# Changing a nanobody against a TetR-family regulator

The target is a probable transcriptional regulator protein of the TetR family.

Target sequence: MKSTASTSDKILDIAQSLIVAGGYNGFSYADIADAIGIRKASIHHHFPTKAELVSVLVDRYTKQAAAGLQSLREQAASPADQLQFYIDYWRSCIENAAQPFCVCAMLASEMQMLPDEVASRVRAHFRNLAAWLTSVLQAGVEQGLFRLDRPEDQAQMLMASVHGAMLSARALGEPGLFIAVVGPEVAKLRAVTP

Starting nanobody, numbered sequentially along the chain: EVQLQASGGGLVQPGGSLRLSCAASGIIFSEVLTSWYRQAPGKQREVVATILPDGKTFYQDSVEGRFTISRDMAKNTVYLQMNSLKPEDTAVYFCNAVDYARGKERYWGQGTQVTVSS

This is the structural model for those sequences.
Amino acid sequence: MKSTASTSDKILDIAQSLIVAGGYNGFSYADIADAIGIRKASIHHHFPTKAELVSVLVDRYTKQAAAGLQSLREQAASPADQLQFYIDYWRSCIENAAQPFCVCAMLASEMQMLPDEVASRVRAHFRNLAAWLTSVLQAGVEQGLFRLDRPEDQAQMLMASVHGAMLSARALGEPGLFIAVVGPEVAKLRAVTP
Amino acid sequence: EVQLQASGGGLVQPGGSLRLSCAASGIIFSEVLTSWYRQAPGKQREVVATILPDGKTFYQDSVEGRFTISRDMAKNTVYLQMNSLKPEDTAVYFCNAVDYARGKERYWGQGTQVTVSS
Repeated sequence: MKSTASTSDKILDIAQSLIVAGGYNGFSYADIADAIGIRKASIHHHFPTKAELVSVLVDRYTKQAAAGLQSLREQAASPADQLQFYIDYWRSCIENAAQPFCVCAMLASEMQMLPDEVASRVRAHFRNLAAWLTSVLQAGVEQGLFRLDRPEDQAQMLMASVHGAMLSARALGEPGLFIAVVGPEVAKLRAVTP
Repeated sequence: EVQLQASGGGLVQPGGSLRLSCAASGIIFSEVLTSWYRQAPGKQREVVATILPDGKTFYQDSVEGRFTISRDMAKNTVYLQMNSLKPEDTAVYFCNAVDYARGKERYWGQGTQVTVSS
């Protein structure tokens, strides 16, 4: 039963998938229209411009991500568990082909060509993710779970590793490469107990 | 060379079921957008169901609840399960794939006839 999704939600879902596949410049309203059997005019009614469509898409993605990250903080027993659940989420998405790449990471590869309103939202997403990772890492150091020098720097390194591992897994057709890259990086953070 | 092979059509009574298959070589269905189209005599070809690379599905209103698009990654095959078939579902059915990673190349399978008749 798919009848509960609004037309605007269907448009956003397919646009997100098209961006993950081919980037901001890799799709048109004609592509969306063809995929779901509606007229381009109907798409323009919901989203007058591509920049507006993608801006709403990124806002929705960011809100969903923020809610998921907050849920991890509320439900996971420790900062180490929070980090592991975040990694396992992406591992599962990639290995099951459910979300093989972060849409914001894909858009970031085109940052110089994005409309300003899209670019600012992508940047905000990256800042928000880095801040969440920093807070998790810092809490883990305070609790004796992680050993690292500068949580903000490590957060950037981990974010880059996660996004780079997605890229490598896609480029080589090897979904298992994601955890092969990210797993050791996370393992290095663990405090050693004598 | 990319090839799509649609099969599974046939003659069925109203209310019956059929499952169409689209097997591929030269592409991987998790990397492309895949759709089933149909064309009834004297009518324009229309999209019936679409499955995105991430597995999300969309249906034409007239078939929603009756048709299900799915895929088997191990067999590199996309399916269209058609239940509660009606005479107006009579058409030639085609599978289609669009590879956005390779310049939006569009590939068509040969059609398979579905006839719903008492």

All structures and outcomes here are computed, so each shift in binding is a prediction rather than a measurement.

## 1. What do P53R and D54N do in CDR2?

The pair is predicted to be very harmful. In the starting design, our first reference, both positions graze target S17 and A97, and D54 also brushes A98. The variant has no reliable placement on the target. A long arginine may fit poorly here, though losing the aspartate could also matter.

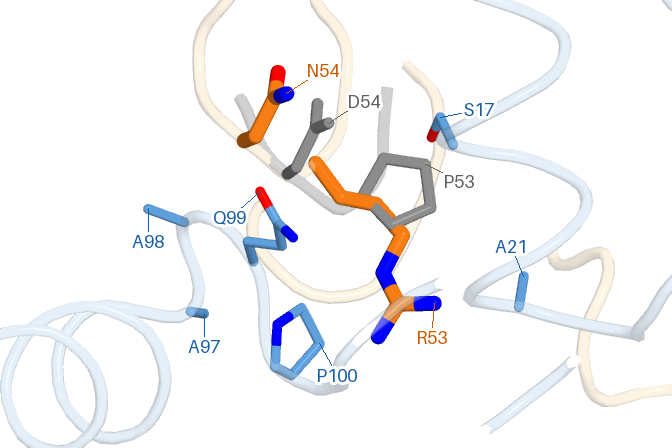
P53R and D54N near target S17, A97 and A98, with old side chains gray, new ones orange and target residues blue. These views use one predicted model apiece and draw its polar contacts as dashes; the description keeps to bonds found in a majority of the models.

## 2. How do T34N and E105K fare?

Together they are predicted to be helpful, and both enter the reference. Neither position, in CDR1 and CDR3 respectively, touches the target steadily before or after, so contacts do not explain the gain.

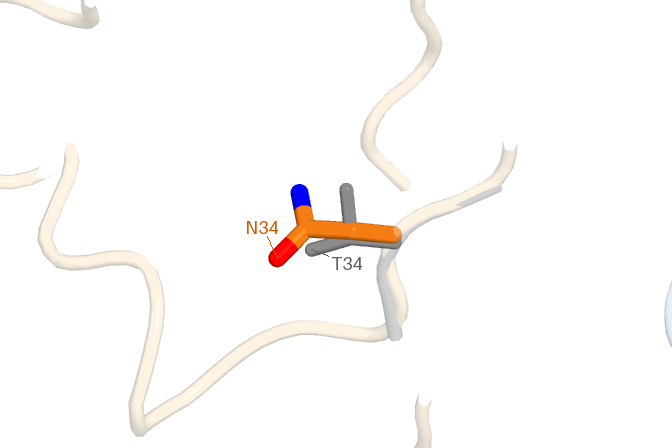
T34N, with no target residue close enough to draw.

## 3. What happens with L52F and Y100D?

The predicted effect is severely harmful. Binder L52 in CDR2 rests against target I14 and S17, and Y100 in CDR3 against L18 and D31. Afterward, no dependable pose emerges. Phenylalanine may crowd the first spot, while aspartate removes a ring from beside a leucine and could repel target D31.

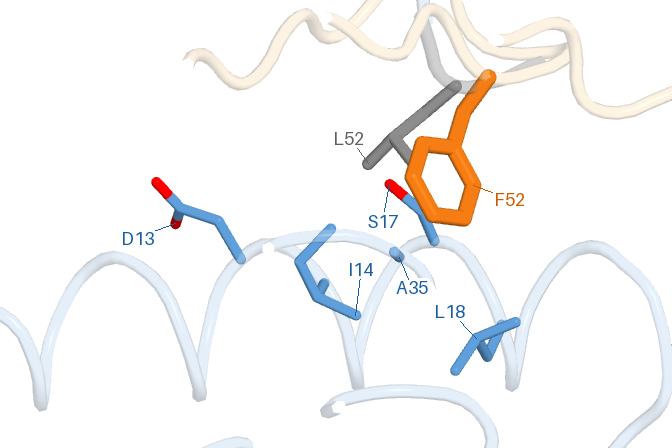
L52F near target I14, S17 and L18.

## 4. What about F58I with Y100H?

This step is predicted to be harmful. F58 in CDR2 spans target K10, D13, I14 and I36, whereas isoleucine reaches only K10 and I14. Histidine keeps the tyrosine's partners, L18 and D31. Binder L52 picks up target D13, but T50 stops nestling against A35. Reduced coverage at 58 is a plausible cause, although the more polar ring at 100 may contribute.

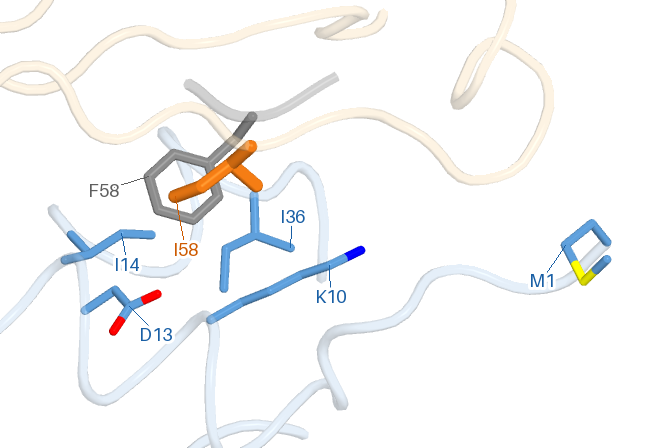
F58I among target K10, D13, I14 and I36.

## 5. Where do L52V and Y100F lead?

They are predicted to be helpful and are carried forward. Valine still meets target I14 and S17, and phenylalanine still meets L18 and D31. With partners unchanged, the reason is uncertain: a shorter side chain may sit more comfortably against the helix, or a ring without a hydroxyl may better suit the leucine.

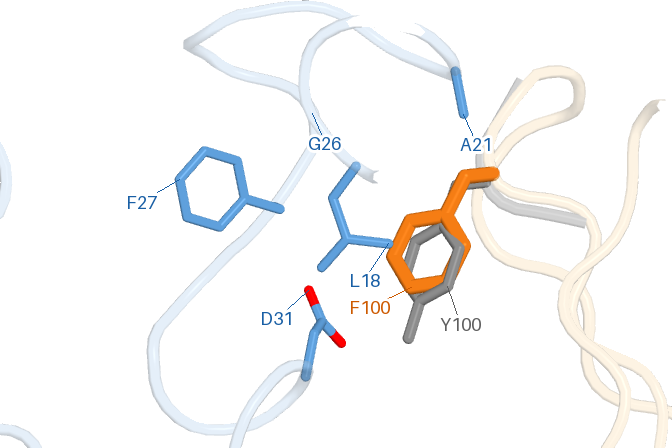
Y100F beside target L18, F27 and D31.

## 6. What follows from F58Y and F100L?

The combination is predicted to be highly harmful. The reference sets binder F58 against target K10, D13, I14 and I36, and F100 against L18 and D31, but the variant cannot be positioned with confidence. Even modest changes, adding a hydroxyl to one ring and replacing the other with a branched chain, may upset a close fit.

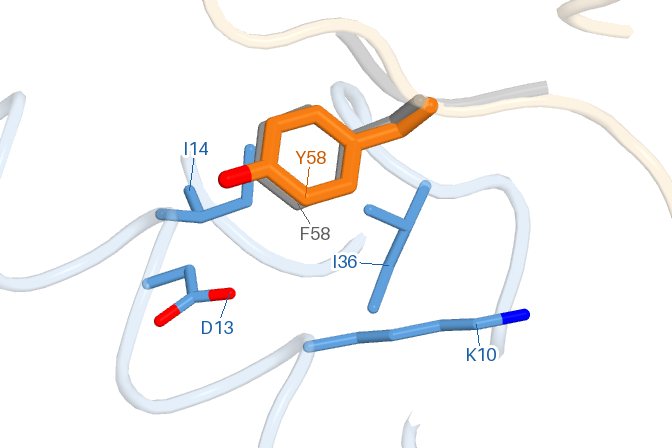
F58Y near target K10, D13, I14 and I36.

## 7. How does the design respond to P53Y and K104Y?

These changes are predicted to be very harmful, despite new contacts. Where proline skims target A21 and A97, Y53 lies against S17, A21 and P100 and hydrogen-bonds to the S17 backbone. In CDR3, Y104 touches target G26, F27 and D31 and bonds to the G26 backbone, but the lysine's salt bridge to D31 is gone.

Binder D54, K56 and F100 gain contacts with target A98, S17 and A21 respectively, while V52 loses S17 and F100 loses D31. The added surface probably cannot make up for the lost charge pair and disturbed packing.

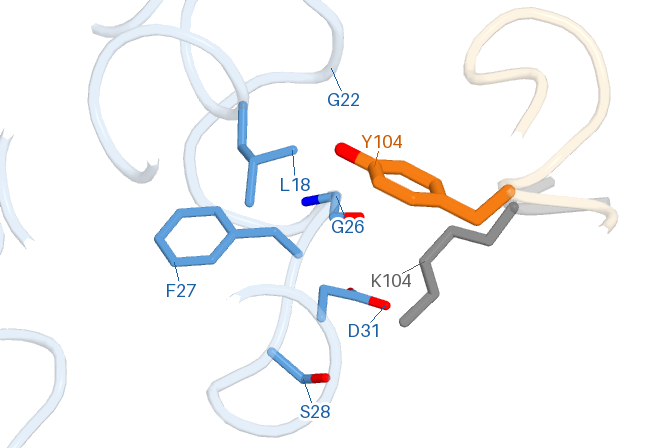
K104Y beside target G26, F27 and D31.

## 8. What comes of N34T and P53A?

A helpful effect is predicted, and the reference adopts both. Position 34 returns to threonine, still without steady target contact. Alanine at 53 only brushes target A97, giving up proline's faint touch on A21, and binder K56 gains a hydrogen bond to S17. Removing proline may let CDR2 settle against the helix, though this step does not separate the two changes.

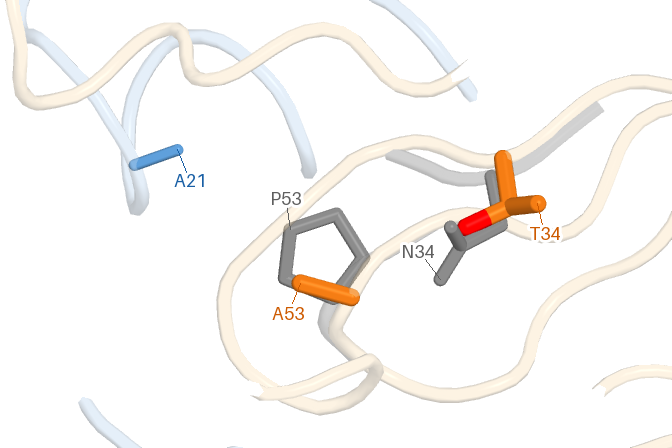
P53A and N34T, with target A21.

## 9. What is the effect of V52L and F100M?

It is predicted to be strongly harmful. Leucine touches target I14 and S17 just as valine does. Methionine keeps L18 and D31 but misses F27, which binder F100 now reaches in the reference, and K56 loses its bond to target S17. A flexible chain may be a poor substitute for contact between aromatic rings.

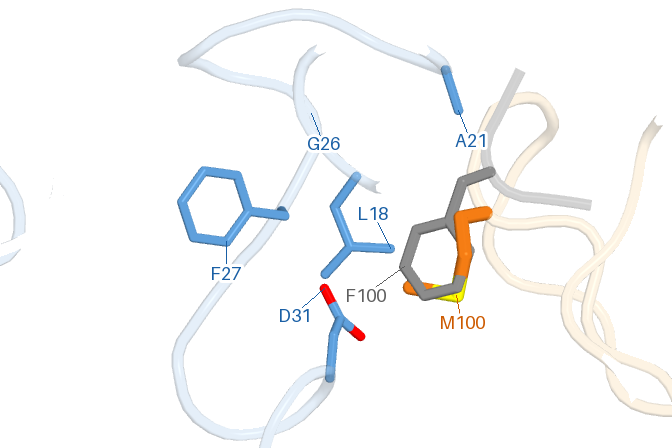
F100M near target L18, F27 and D31.

## 10. How do T50W and K56Q turn out?

This CDR2 pair is predicted to be very harmful, leaving no credible pose. Binder T50 sits against target A35 and hydrogen-bonds to its backbone, while K56 bonds to S17. Tryptophan is much bulkier and lacks threonine's hydroxyl, and glutamine is shorter than lysine and uncharged, so either interaction could suffer.

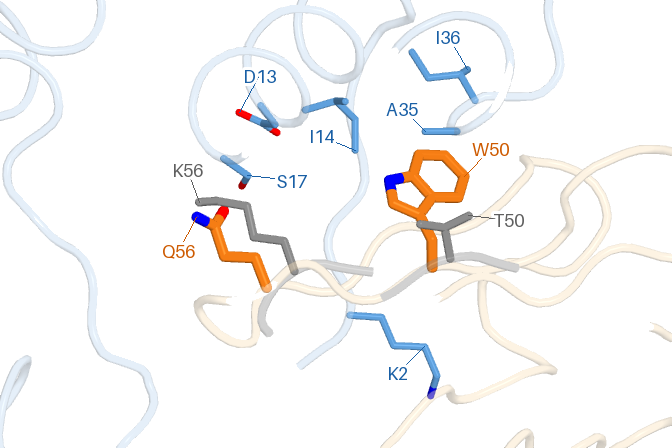
T50W and K56Q near target D13, S17, A35 and I36.

## 11. What do D54N and F100I bring?

The prediction is sharply harmful, and the binder's position becomes uncertain. In the reference, D54 hydrogen-bonds to target S17 and F100 covers L18, F27 and D31. Asparagine can still form hydrogen bonds but lacks the charge, and isoleucine, although hydrophobic, offers no flat face.

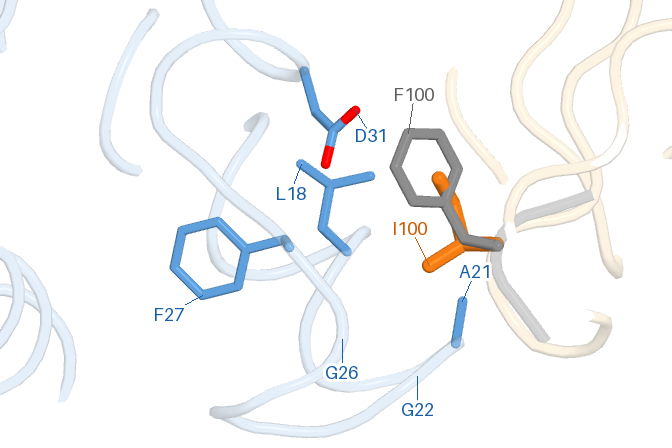
F100I near target L18, F27 and D31.

## 12. What if F58L is paired with F100Y?

That is predicted to be very harmful, with no trustworthy pose. The reference's phenylalanines cover the target patches around I14 and I36 and around L18 and F27. Tyrosine at 100 is compatible with a modelled interface in the starting design, so suspicion falls more on the smaller leucine at 58, without proof.

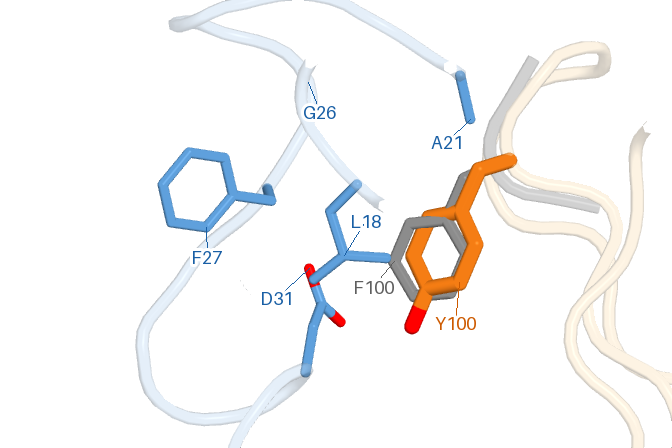
F100Y beside target L18, F27 and D31.

## 13. What results from D54R and T57N?

The two are predicted to be harmful. Arginine trades the aspartate's bond to target S17 for a hydrogen bond to Y89 and contact with Q99. Position 57 has no steady partner either way. Binder V47 gains target I36, but L33 loses A35, K56 loses S17 and F58 loses D13, suggesting that the binder shifts to a less favorable seat.

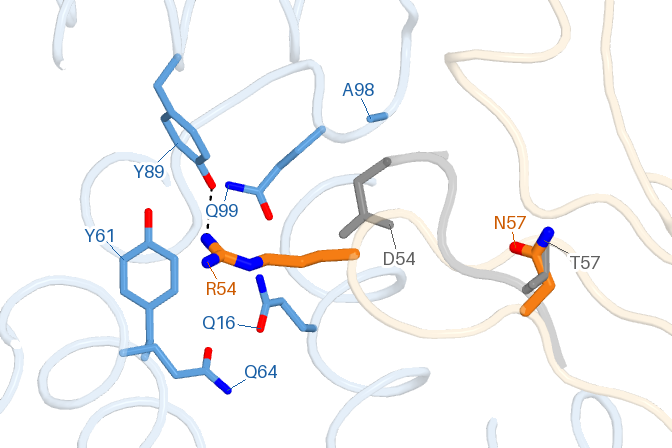
D54R and T57N near target Y89, A98 and Q99, with the old binder laid onto the new pose.

## 14. How do D54M and F58D affect the design?

They are predicted to be severely harmful. Methionine leans on target S17 and Q99 without the aspartate's hydrogen bond, and binder K56 also loses its bond to S17. D58 forms a salt bridge with target K10 and still touches I36, but leaves D13 and I14. The new charge pair seems inadequate compensation for the lost ring and hydrogen bonds.

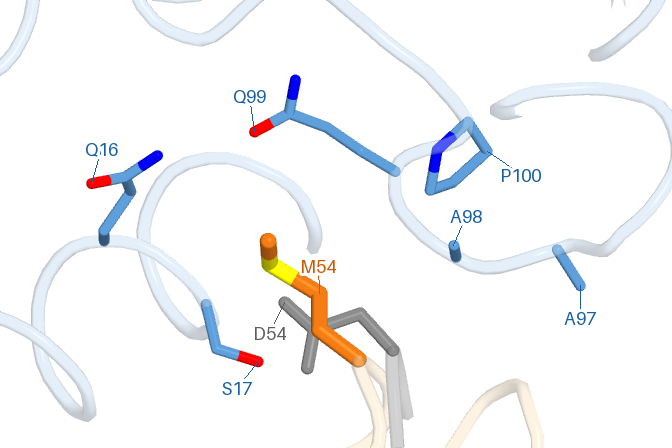
D54M near target S17, A97 and Q99.

## 15. What happens with F100R and R106K?

A very harmful effect is predicted. Like phenylalanine, R100 touches target L18 and F27, and it adds contact with A21, a hydrogen bond to the G26 backbone and a salt bridge to D31. K106 in CDR3 preserves the arginine's salt bridge to target D34, while K56 loses its bond to S17. Placing a charge against hydrophobic residues may cost more than the new bonds return.

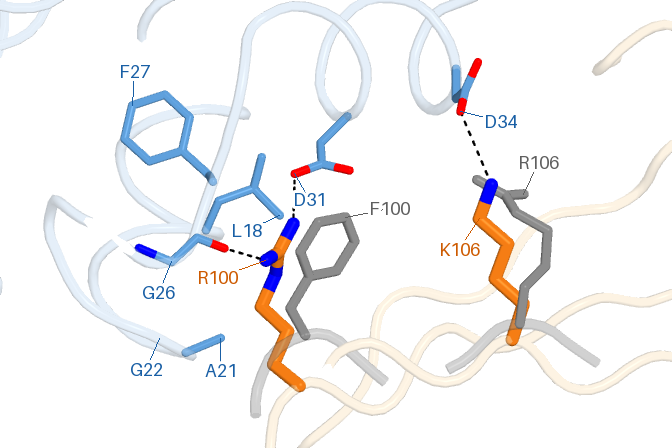
F100R and R106K near target L18, F27, D31 and D34.

## What does this target want from a binder?

The best design is the reference from step 8, carrying L52V, P53A, Y100F and E105K. It has a confidently modelled interface and is predicted to be far better than the start.

Final nanobody: EVQLQASGGGLVQPGGSLRLSCAASGIIFSEVLTSWYRQAPGKQREVVATIVADGKTFYQDSVEGRFTISRDMAKNTVYLQMNSLKPEDTAVYFCNAVDFARGKKRYWGQGTQVTVSS

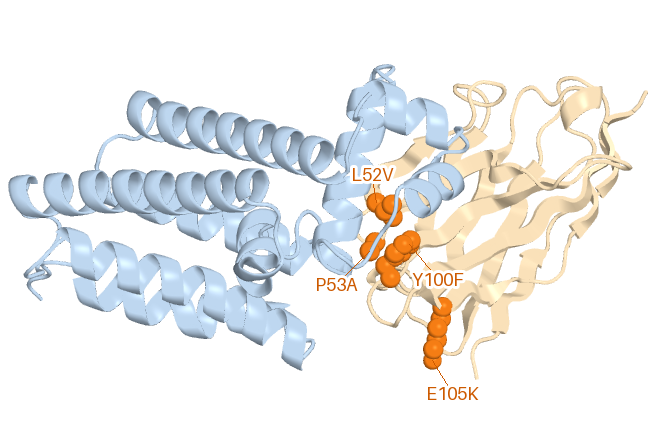
The final complex, with the target pale blue, the binder pale orange and side chains that differ from the start as orange spheres.

Because changes come in pairs, preferences at single positions are inferences. The predictions favor two phenylalanines on the binder: F58 over target I14 and I36, and F100 against L18 and F27. They favor compact side chains nearby, with V52 at target I14 and S17, alanine at 53, and T50 bonding to the backbone of target A35, which binder L33 and V47 also touch.

Polar partners complete the predicted interface. Binder D54 and K56 hydrogen-bond to target S17, positive K104 and R106 pair with target D31 and D34, and framework E64 pairs with target K10.

The predictions argue against bulky residues at 50, 52 and 53, replacing either phenylalanine, and giving up the S17 hydrogen bonds or the D31 salt bridge from K104, even in exchange for new contacts elsewhere.